Substitutions in a nanobody against a Psychrobacter KfrA domain protein

The starting design is a 125-residue nanobody that sits on the KfrA N-terminal DNA-binding domain-containing protein from Psychrobacter, mainly through CDR2 and CDR3. Nothing here is measured: every structure and outcome is a prediction. Numbering runs sequentially along each chain, without an antibody scheme.

Target: MLSIEAKSKVKERVVSKAEIRFLEAFERLKSNKPEIVPKGTPVSQNNVAKETGVNPSALRSSRYPELTQKIQKWIEDHKEDVVQKSSRQMMLAQKSKNRDLREQIISLKEQRDKSLSMLVETQSEVIRLTLENQRLKSQIPVVNATRLK

Starting design: QVQLQESGGGLVQAGGSLRLSCAASGHTSSIKTVGWFRQAPGKEREFVGAIIPGYRLISYADSVKDRFTISRDNAKNTVYLEMNNLKPEDTAVYYCAAKLSLARPFYDPGGYDYWGQGTQVTVSS

Predicted structure:
Amino acid sequence: MLSIEAKSKVKERVVSKAEIRFLEAFERLKSNKPEIVPKGTPVSQNNVAKETGVNPSALRSSRYPELTQKIQKWIEDHKEDVVQKSSRQMMLAQKSKNRDLREQIISLKEQRDKSLSMLVETQSEVIRLTLENQRLKSQIPVVNATRLK
Amino acid sequence: QVQLQESGGGLVQAGGSLRLSCAASGHTSSIKTVGWFRQAPGKEREFVGAIIPGYRLISYADSVKDRFTISRDNAKNTVYLEMNNLKPEDTAVYYCAAKLSLARPFYDPGGYDYWGQGTQVTVSS
Repeated sequence: MLSIEAKSKVKERVVSKAEIRFLEAFERLKSNKPEIVPKGTPVSQNNVAKETGVNPSALRSSRYPELTQKIQKWIEDHKEDVVQKSSRQMMLAQKSKNRDLREQIISLKEQRDKSLSMLVETQSEVIRLTLENQRLKSQIPVVNATRLK
Repeated sequence: QVQLQESGGGLVQAGGSLRLSCAASGHTSSIKTVGWFRQAPGKEREFVGAIIPGYRLISYADSVKDRFTISRDNAKNTVYLEMNNLKPEDTAVYYCAAKLSLARPFYDPGGYDYWGQGTQVTVSS
């Protein structure tokens, strides 16, 4: 009787900073925005603990029964989505990486082509100036300073 | 979209008590965490405690956990900070803040989206 009345009078449970950090990690994994584990890491009790950056064994049902139960319920409610999303997320990450590499190749080819075009234009201008310099030099009389007397 | 207004600050003798209120208005259903912070002159803003209503959880800074109590009244969209056995080192401007995401650390003021203007608490020796 006392425990029932205590629960009805105290709606909020006071918890350690560690429990809330696990909760925040759980939320980051659900939205696939982790800060410590790789992007695409599936939601699991072990991975929530890893995402806190502290002792991963600290998140266990004996110590955090309410939180671990919420994690397991979320996993069960999204079982096919979590498995499919994890596999799909890995595939999408690889496809995104491949697309980024292809775009980089295209950009580098464009830079190469621009540089080659500029080189050709510069070489042509050097040739033109060299020929004009030779033409102008042939119009200048040669003066032999030792013959002046 | 969310407005927060603190009240209840003032001058109190050491050993005394005060209750601060943080009234929220606007899109209050989007609030995931309400936190209390304090800032003494020349110091950085310090975490005091927080409530996460959706999970029914409360956590306190170690320095205040036996003296301060956070509670809420959902009908009034108000969170309270009851401060007991106040000490001169509790003197600060107290802020409430609202966080719209559970993805960022609850004790980091940089993770909070909306802030009240603050209320001064002064504890005389």

The binder's CDR2 runs alongside the target's E12 to V15 loop, pairing backbone to backbone, while framework R72 forms a salt bridge with target E12. Binder I52, Y55 and CDR3 lie against the target helix bearing K17, I20, L23, E24, E27 and R28. Each trial modifies the best design so far, the incumbent.

The first trial makes P53L and R56G in CDR2. P53 has no steady target contact, while R56 packs on target E12 and pairs its backbone with R13. Swapped in together, they are predicted to boost binding, and both are kept. L53 makes no steady contact either, and G56 retains the backbone bond. The loop may settle more easily without a proline and with a glycine, but neither substitution can be credited separately.

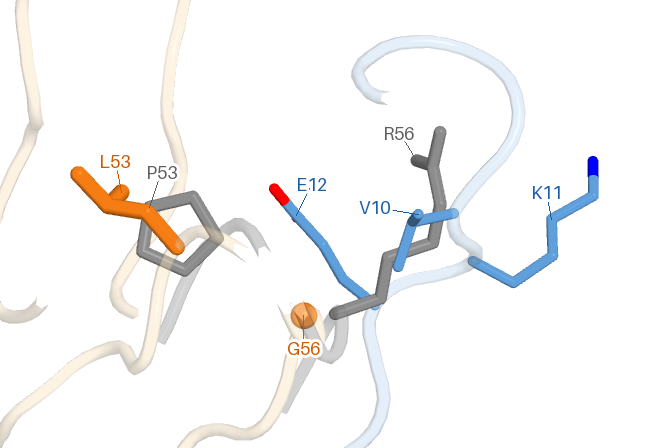
R56G and P53L near target V10, K11 and E12, with old side chains gray, new ones orange and target residues blue. Throughout, dashed lines are the polar contacts of just the one model drawn; a bond that most other predictions lack is treated as absent in the text.

Trial 2 makes A103Y in CDR3, where the alanine only grazes target R28. The interface is likely better than the incumbent's, and Y103 is carried forward. It packs on target E27, R28, S31 and K33, hydrogen-bonds to S31, and bonds to R28 through its backbone. A broad ring with a polar tip presumably suits this patch of long, polar side chains.

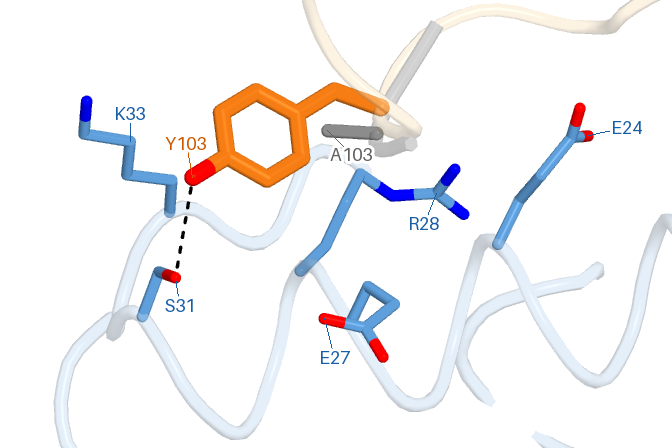
A103Y with target E24, E27, R28, S31 and K33.

Trial 3 makes G54S, at a CDR2 glycine that brushes target V10. It is likely a wash, and the incumbent stays. Serine makes the same marginal contact, apparently adding nothing.

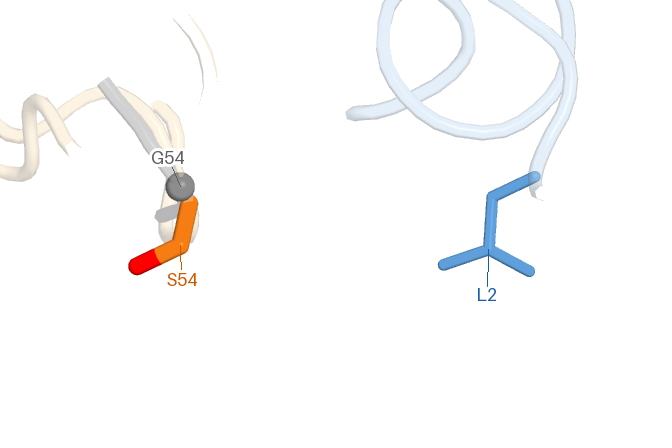
G54S with target L2.

Trial 4 makes S59I in CDR2, replacing a serine that hydrogen-bonds to the backbone of target V15. The variant's affinity probably sinks far below the incumbent's. Isoleucine packs on target S16, K17 and I20 but cannot make that side-chain bond, and binder Y107 loses target R21. A larger side chain may crowd the spot where the target's loop enters its helix.

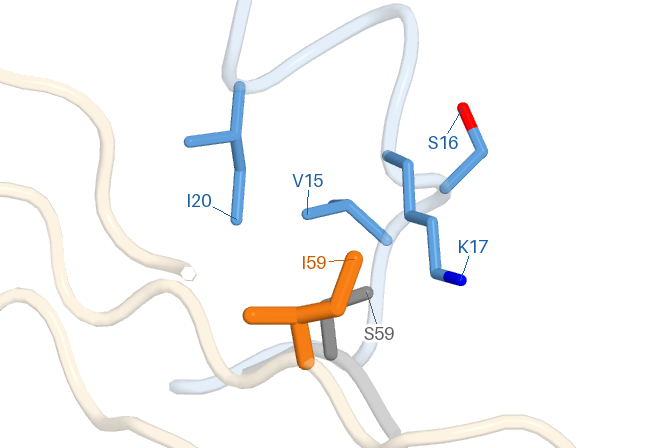
S59I with target V15, S16, K17 and I20.

Trial 5 combines G54S with F106I. G54 skims target V10, while F106, in CDR3, packs on K17, I20 and E24 and bonds to E24 through its backbone. The pair is computed to bind more weakly. S54 has no steady contact, and I106 keeps only I20 and the backbone bond. Since G54S alone looked neutral, suspicion falls on F106I.

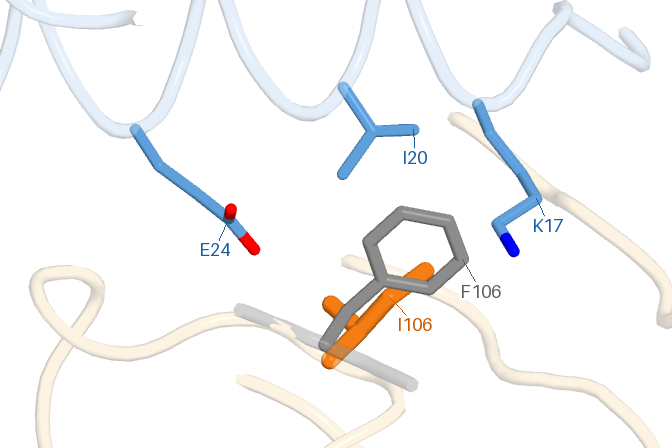
F106I with target K17, I20 and E24.

Trial 6 makes F106I alone, removing the same ring from the target helix. Swapped into the incumbent, it is predicted to impair binding. Packing on target K17 and E24 again disappears, as does binder Y107's contact with R21. This substitution suffices for a loss, probably because isoleucine covers the helix less well than a flat ring.

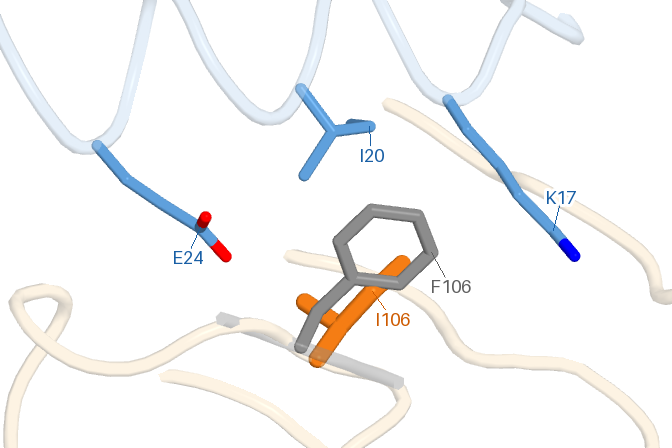
F106I beside target K17, I20 and E24.

Trial 7 pairs V34Q in CDR1 with P105H in CDR3. V34 has no steady target contact, and P105 packs on target R21. The interface is likely better than the incumbent's, so both are adopted. Q34 makes no steady contact and H105 merely grazes target E24, but the pose shifts. Binder I52 gains target L23, Y55 bonds to K30, and R104 reaches E35, while I52 and L57 leave I20 and F106 leaves K17. The benefit plausibly comes from this reseating, though which substitution drives it is unresolved.

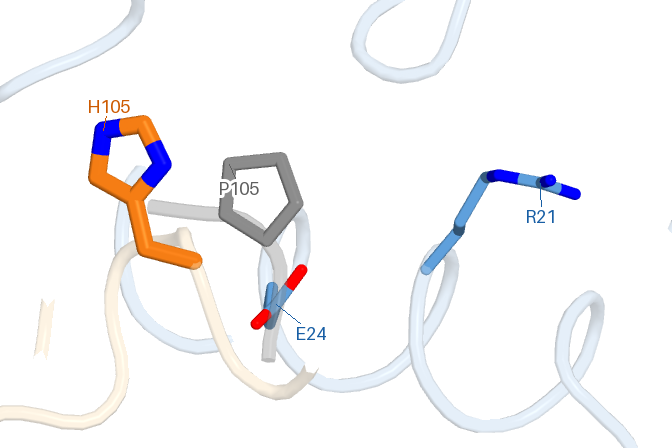
P105H with target R21 and E24.

Trial 8 makes Y55N and F106L. Y55 packs on target L23, E27 and K70 and hydrogen-bonds to E27 and K30; F106 now packs on I20 and keeps its backbone bond to E24. The pair is likely a major setback. No reliable pose emerges, so there are no new contacts to interpret. Removing an aromatic ring from both loops may leave too little to seat the binder.

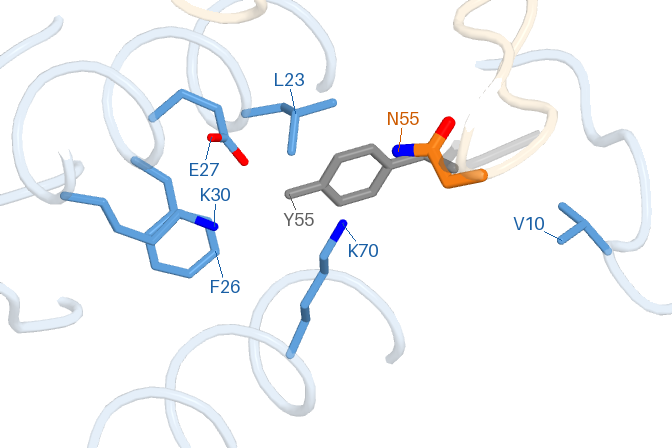
Y55N with target V10, L23, F26, E27, K30 and K70.

Trial 9 makes Y55Q and I58L. Y55 has the same network, while I58 packs on target V14 and pairs its backbone with R13 and V15. Affinity probably falls far below the incumbent's. L58 preserves those contacts and adds packing on R13, but Q55 retains only L23, and binder R104 loses target E35. The tyrosine is the likelier loss, as glutamine reproduces neither its hydrogen bonds nor most of its packing.

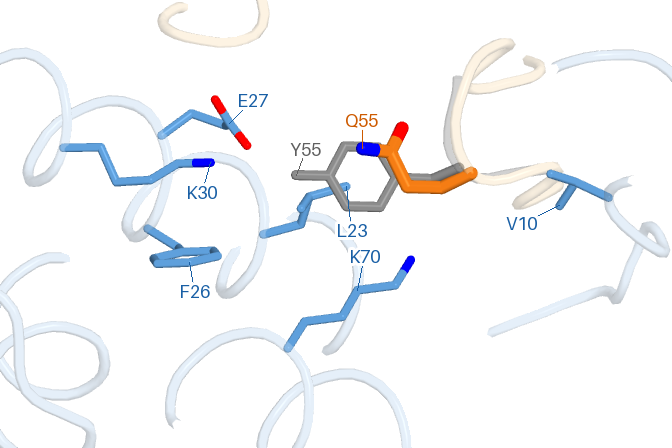
Y55Q with target V10, L23, F26, E27, K30 and K70.

Trial 10 makes F106V and Y107E in CDR3. Both original rings pack on target I20, and Y107 also on K17. Weaker binding is computed. V106 keeps I20 and the backbone bond to E24, while E107 trades its packing for a salt bridge with target R21, and binder R104 loses its bridge to E35. The new charge pair seemingly cannot repay these losses, though the blame cannot be divided.

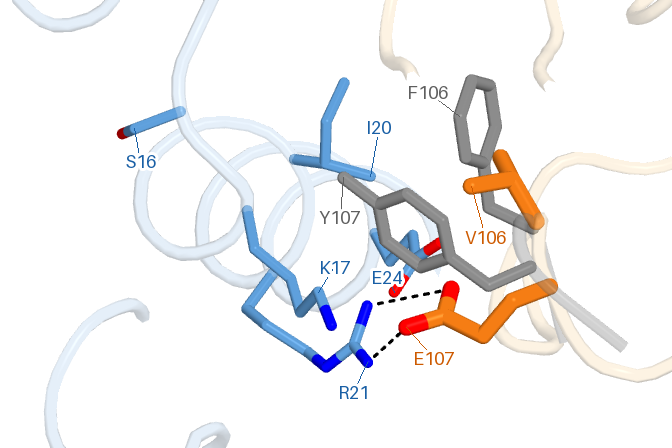
Y107E and F106V with target S16, K17, I20, R21 and E24.

Trial 11 makes F106Y, adding a hydroxyl to the ring on target I20. Placed in the incumbent, it is predicted to impair binding severely. Y106 keeps I20 and the backbone bond and even packs on E24, but binder Y55 loses its packing on E27 and its bond to K30, and R104 its packing on E35. The local contacts do not explain the drop; accommodating the hydroxyl may disturb the wider fit.

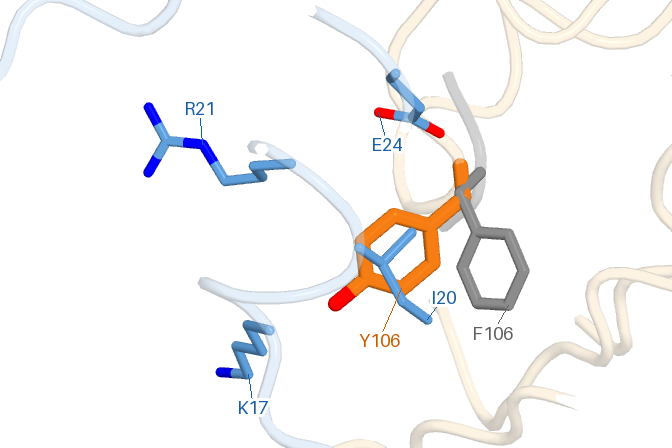
F106Y with target K17, I20, R21 and E24.

Trial 12 makes I58A, shortening the side chain that rests on target V14. The interface is likely far worse than the incumbent's. Both backbone bonds survive, but the V14 packing goes, along with binder Y55's bond to K30. Backbone pairing apparently needs a hydrophobic contact beside it.

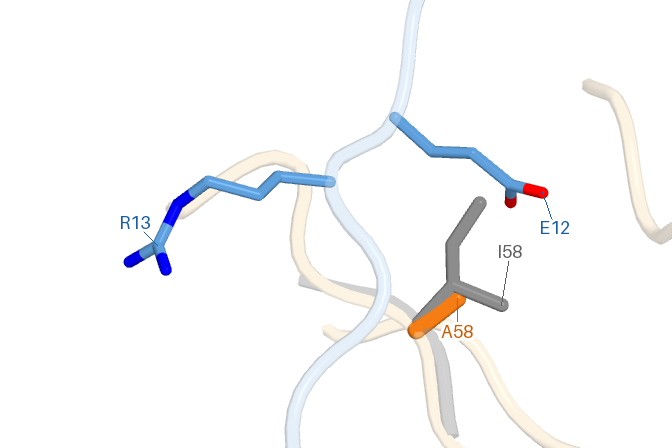
I58A with target E12 and R13, the old binder laid onto the new pose.

Trial 13 makes I58L alone, at the same contact with target V14. It is likely a wash, and I58 stays. Leucine keeps the backbone bonds and packs on R13 and V14, so a similarly sized aliphatic residue seems sufficient. This also points to Y55Q as the main problem in trial 9.

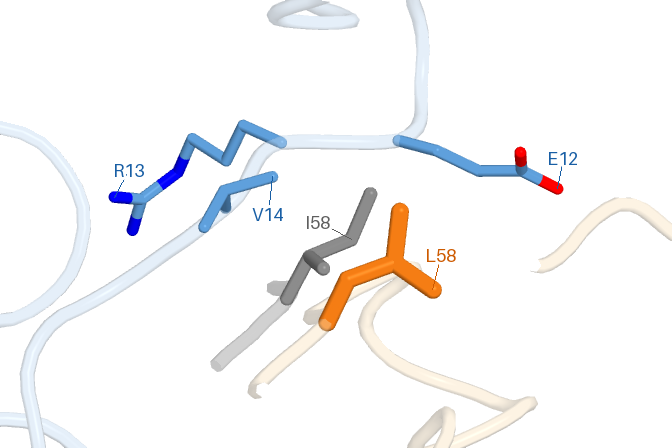
I58L with target E12, R13 and V14.

Trial 14 combines I58F and F106L, replacing the residues on target V14 and I20, respectively. Affinity probably drops far below the incumbent's. L106 keeps its predecessor's contacts, while F58 keeps the backbone bonds but loses V14. Binder I51, I52 and Y55 also lose contacts with target E12, L23 and K30. A ring at 58 may fit poorly, but F106L could share the blame.

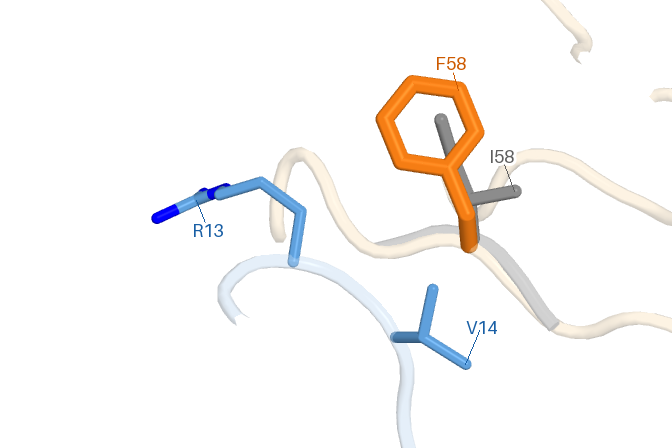
I58F with target R13 and V14, the old binder laid onto the new pose.

Trial 15 makes Y103N, replacing the ring that spans target E27, R28, S31 and K33. The computed result is weaker binding. Asparagine preserves the hydrogen bonds to R28 and S31 but packs only on R28, and binder Y55's hold on E27 and K30 loosens. Together with trial 2, this suggests that the ring's breadth matters beyond its hydrogen bonding.

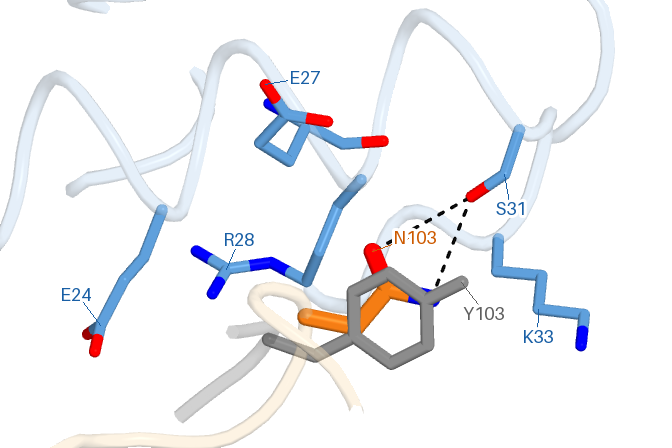
Y103N with target E24, E27, R28, S31 and K33.

Trial 16 makes I51M and S59E in CDR2. I51 packs on target E12, while S59 now only skims V15 and I20. Swapped in together, they are predicted to impair binding greatly, and no dependable pose is found. Crowding at 59 would agree with trial 4, but without contacts or separate variants that remains conjecture.

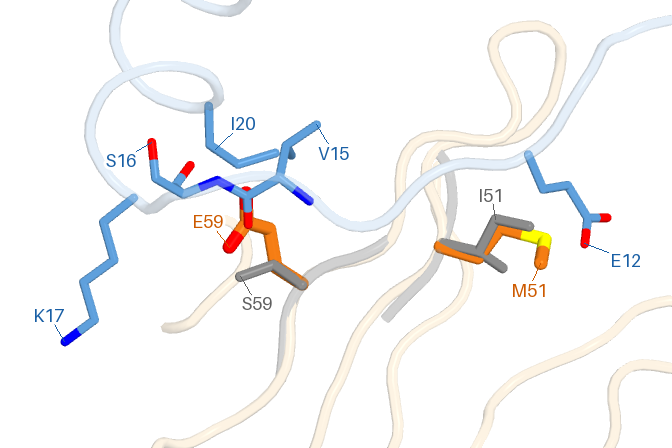
S59E and I51M with target E12, V15, S16, K17 and I20, the variant laid onto the earlier design's pose.

Trial 17 makes L102Y and F106S in CDR3, where L102 packs on target E27 and F106 on I20. The interface is likely worse than the incumbent's. Y102 packs on E24 and E27 and takes up a backbone bond to R28, while binder Y103 loses its own, along with its E27 packing. S106 adds a hydrogen bond to E24 but gives up I20. Competing tyrosines and lost hydrophobic cover could each contribute.

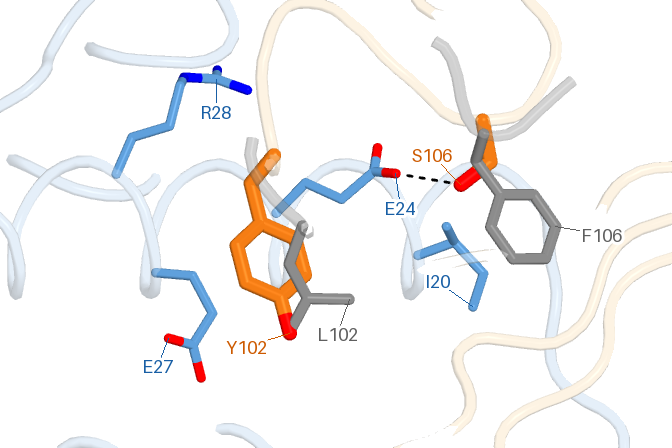
L102Y and F106S with target I20, E24, E27 and R28.

Trial 18 makes R104G, removing a CDR3 arginine that packs on target E35 and forms a salt bridge with it. This is likely a setback. Glycine only brushes target E24 and R28, binder Y55 loses K30, and Y107 loses I20. The charge pair probably helps hold the shifted pose, although glycine may also loosen the loop.

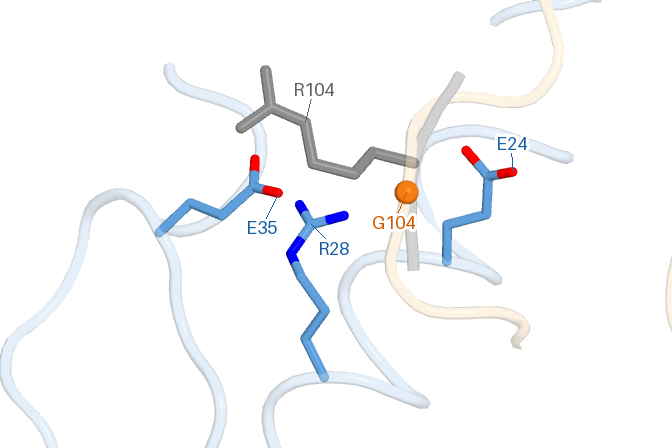
R104G with target E24, R28 and E35.

The best design overall comes from trial 7 and carries V34Q, P53L, R56G, A103Y and P105H. It is predicted to bind far better than the starting design, with a confidently modelled interface.

Final design: QVQLQESGGGLVQAGGSLRLSCAASGHTSSIKTQGWFRQAPGKEREFVGAIILGYGLISYADSVKDRFTISRDNAKNTVYLEMNNLKPEDTAVYYCAAKLSLYRHFYDPGGYDYWGQGTQVTVSS

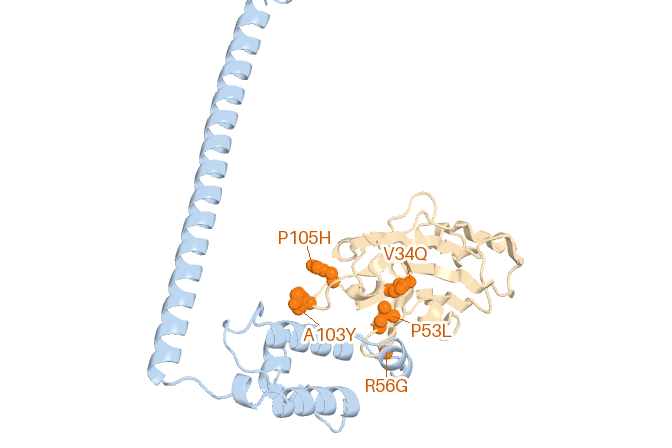
The final complex, target pale blue and binder pale orange, with side chains that differ from the start as orange spheres.

The predictions favor a binder that grips both the target's loop and its adjoining helix. At the loop, they favor backbone pairing from binder positions 56 and 58 to target R13 and V15, with isoleucine or leucine at 58 covering V14 and a small serine at 59. Along the helix, they favor tyrosine at 55 against target L23, E27 and K30, tyrosine at 103 across E27 to K33, and phenylalanine at 106 on I20. Beyond the helix, they favor arginine at 104 opposite target E35. Less certain are the benefits of L53 with G56 and Q34 with H105, which are tested only as pairs.

The predictions argue against shrinking those aromatic residues, adding a hydroxyl at 106, shortening 58 or enlarging 59. New local contacts are no guarantee of better predicted binding, particularly when the contacts of binder Y55 or R104 slip elsewhere.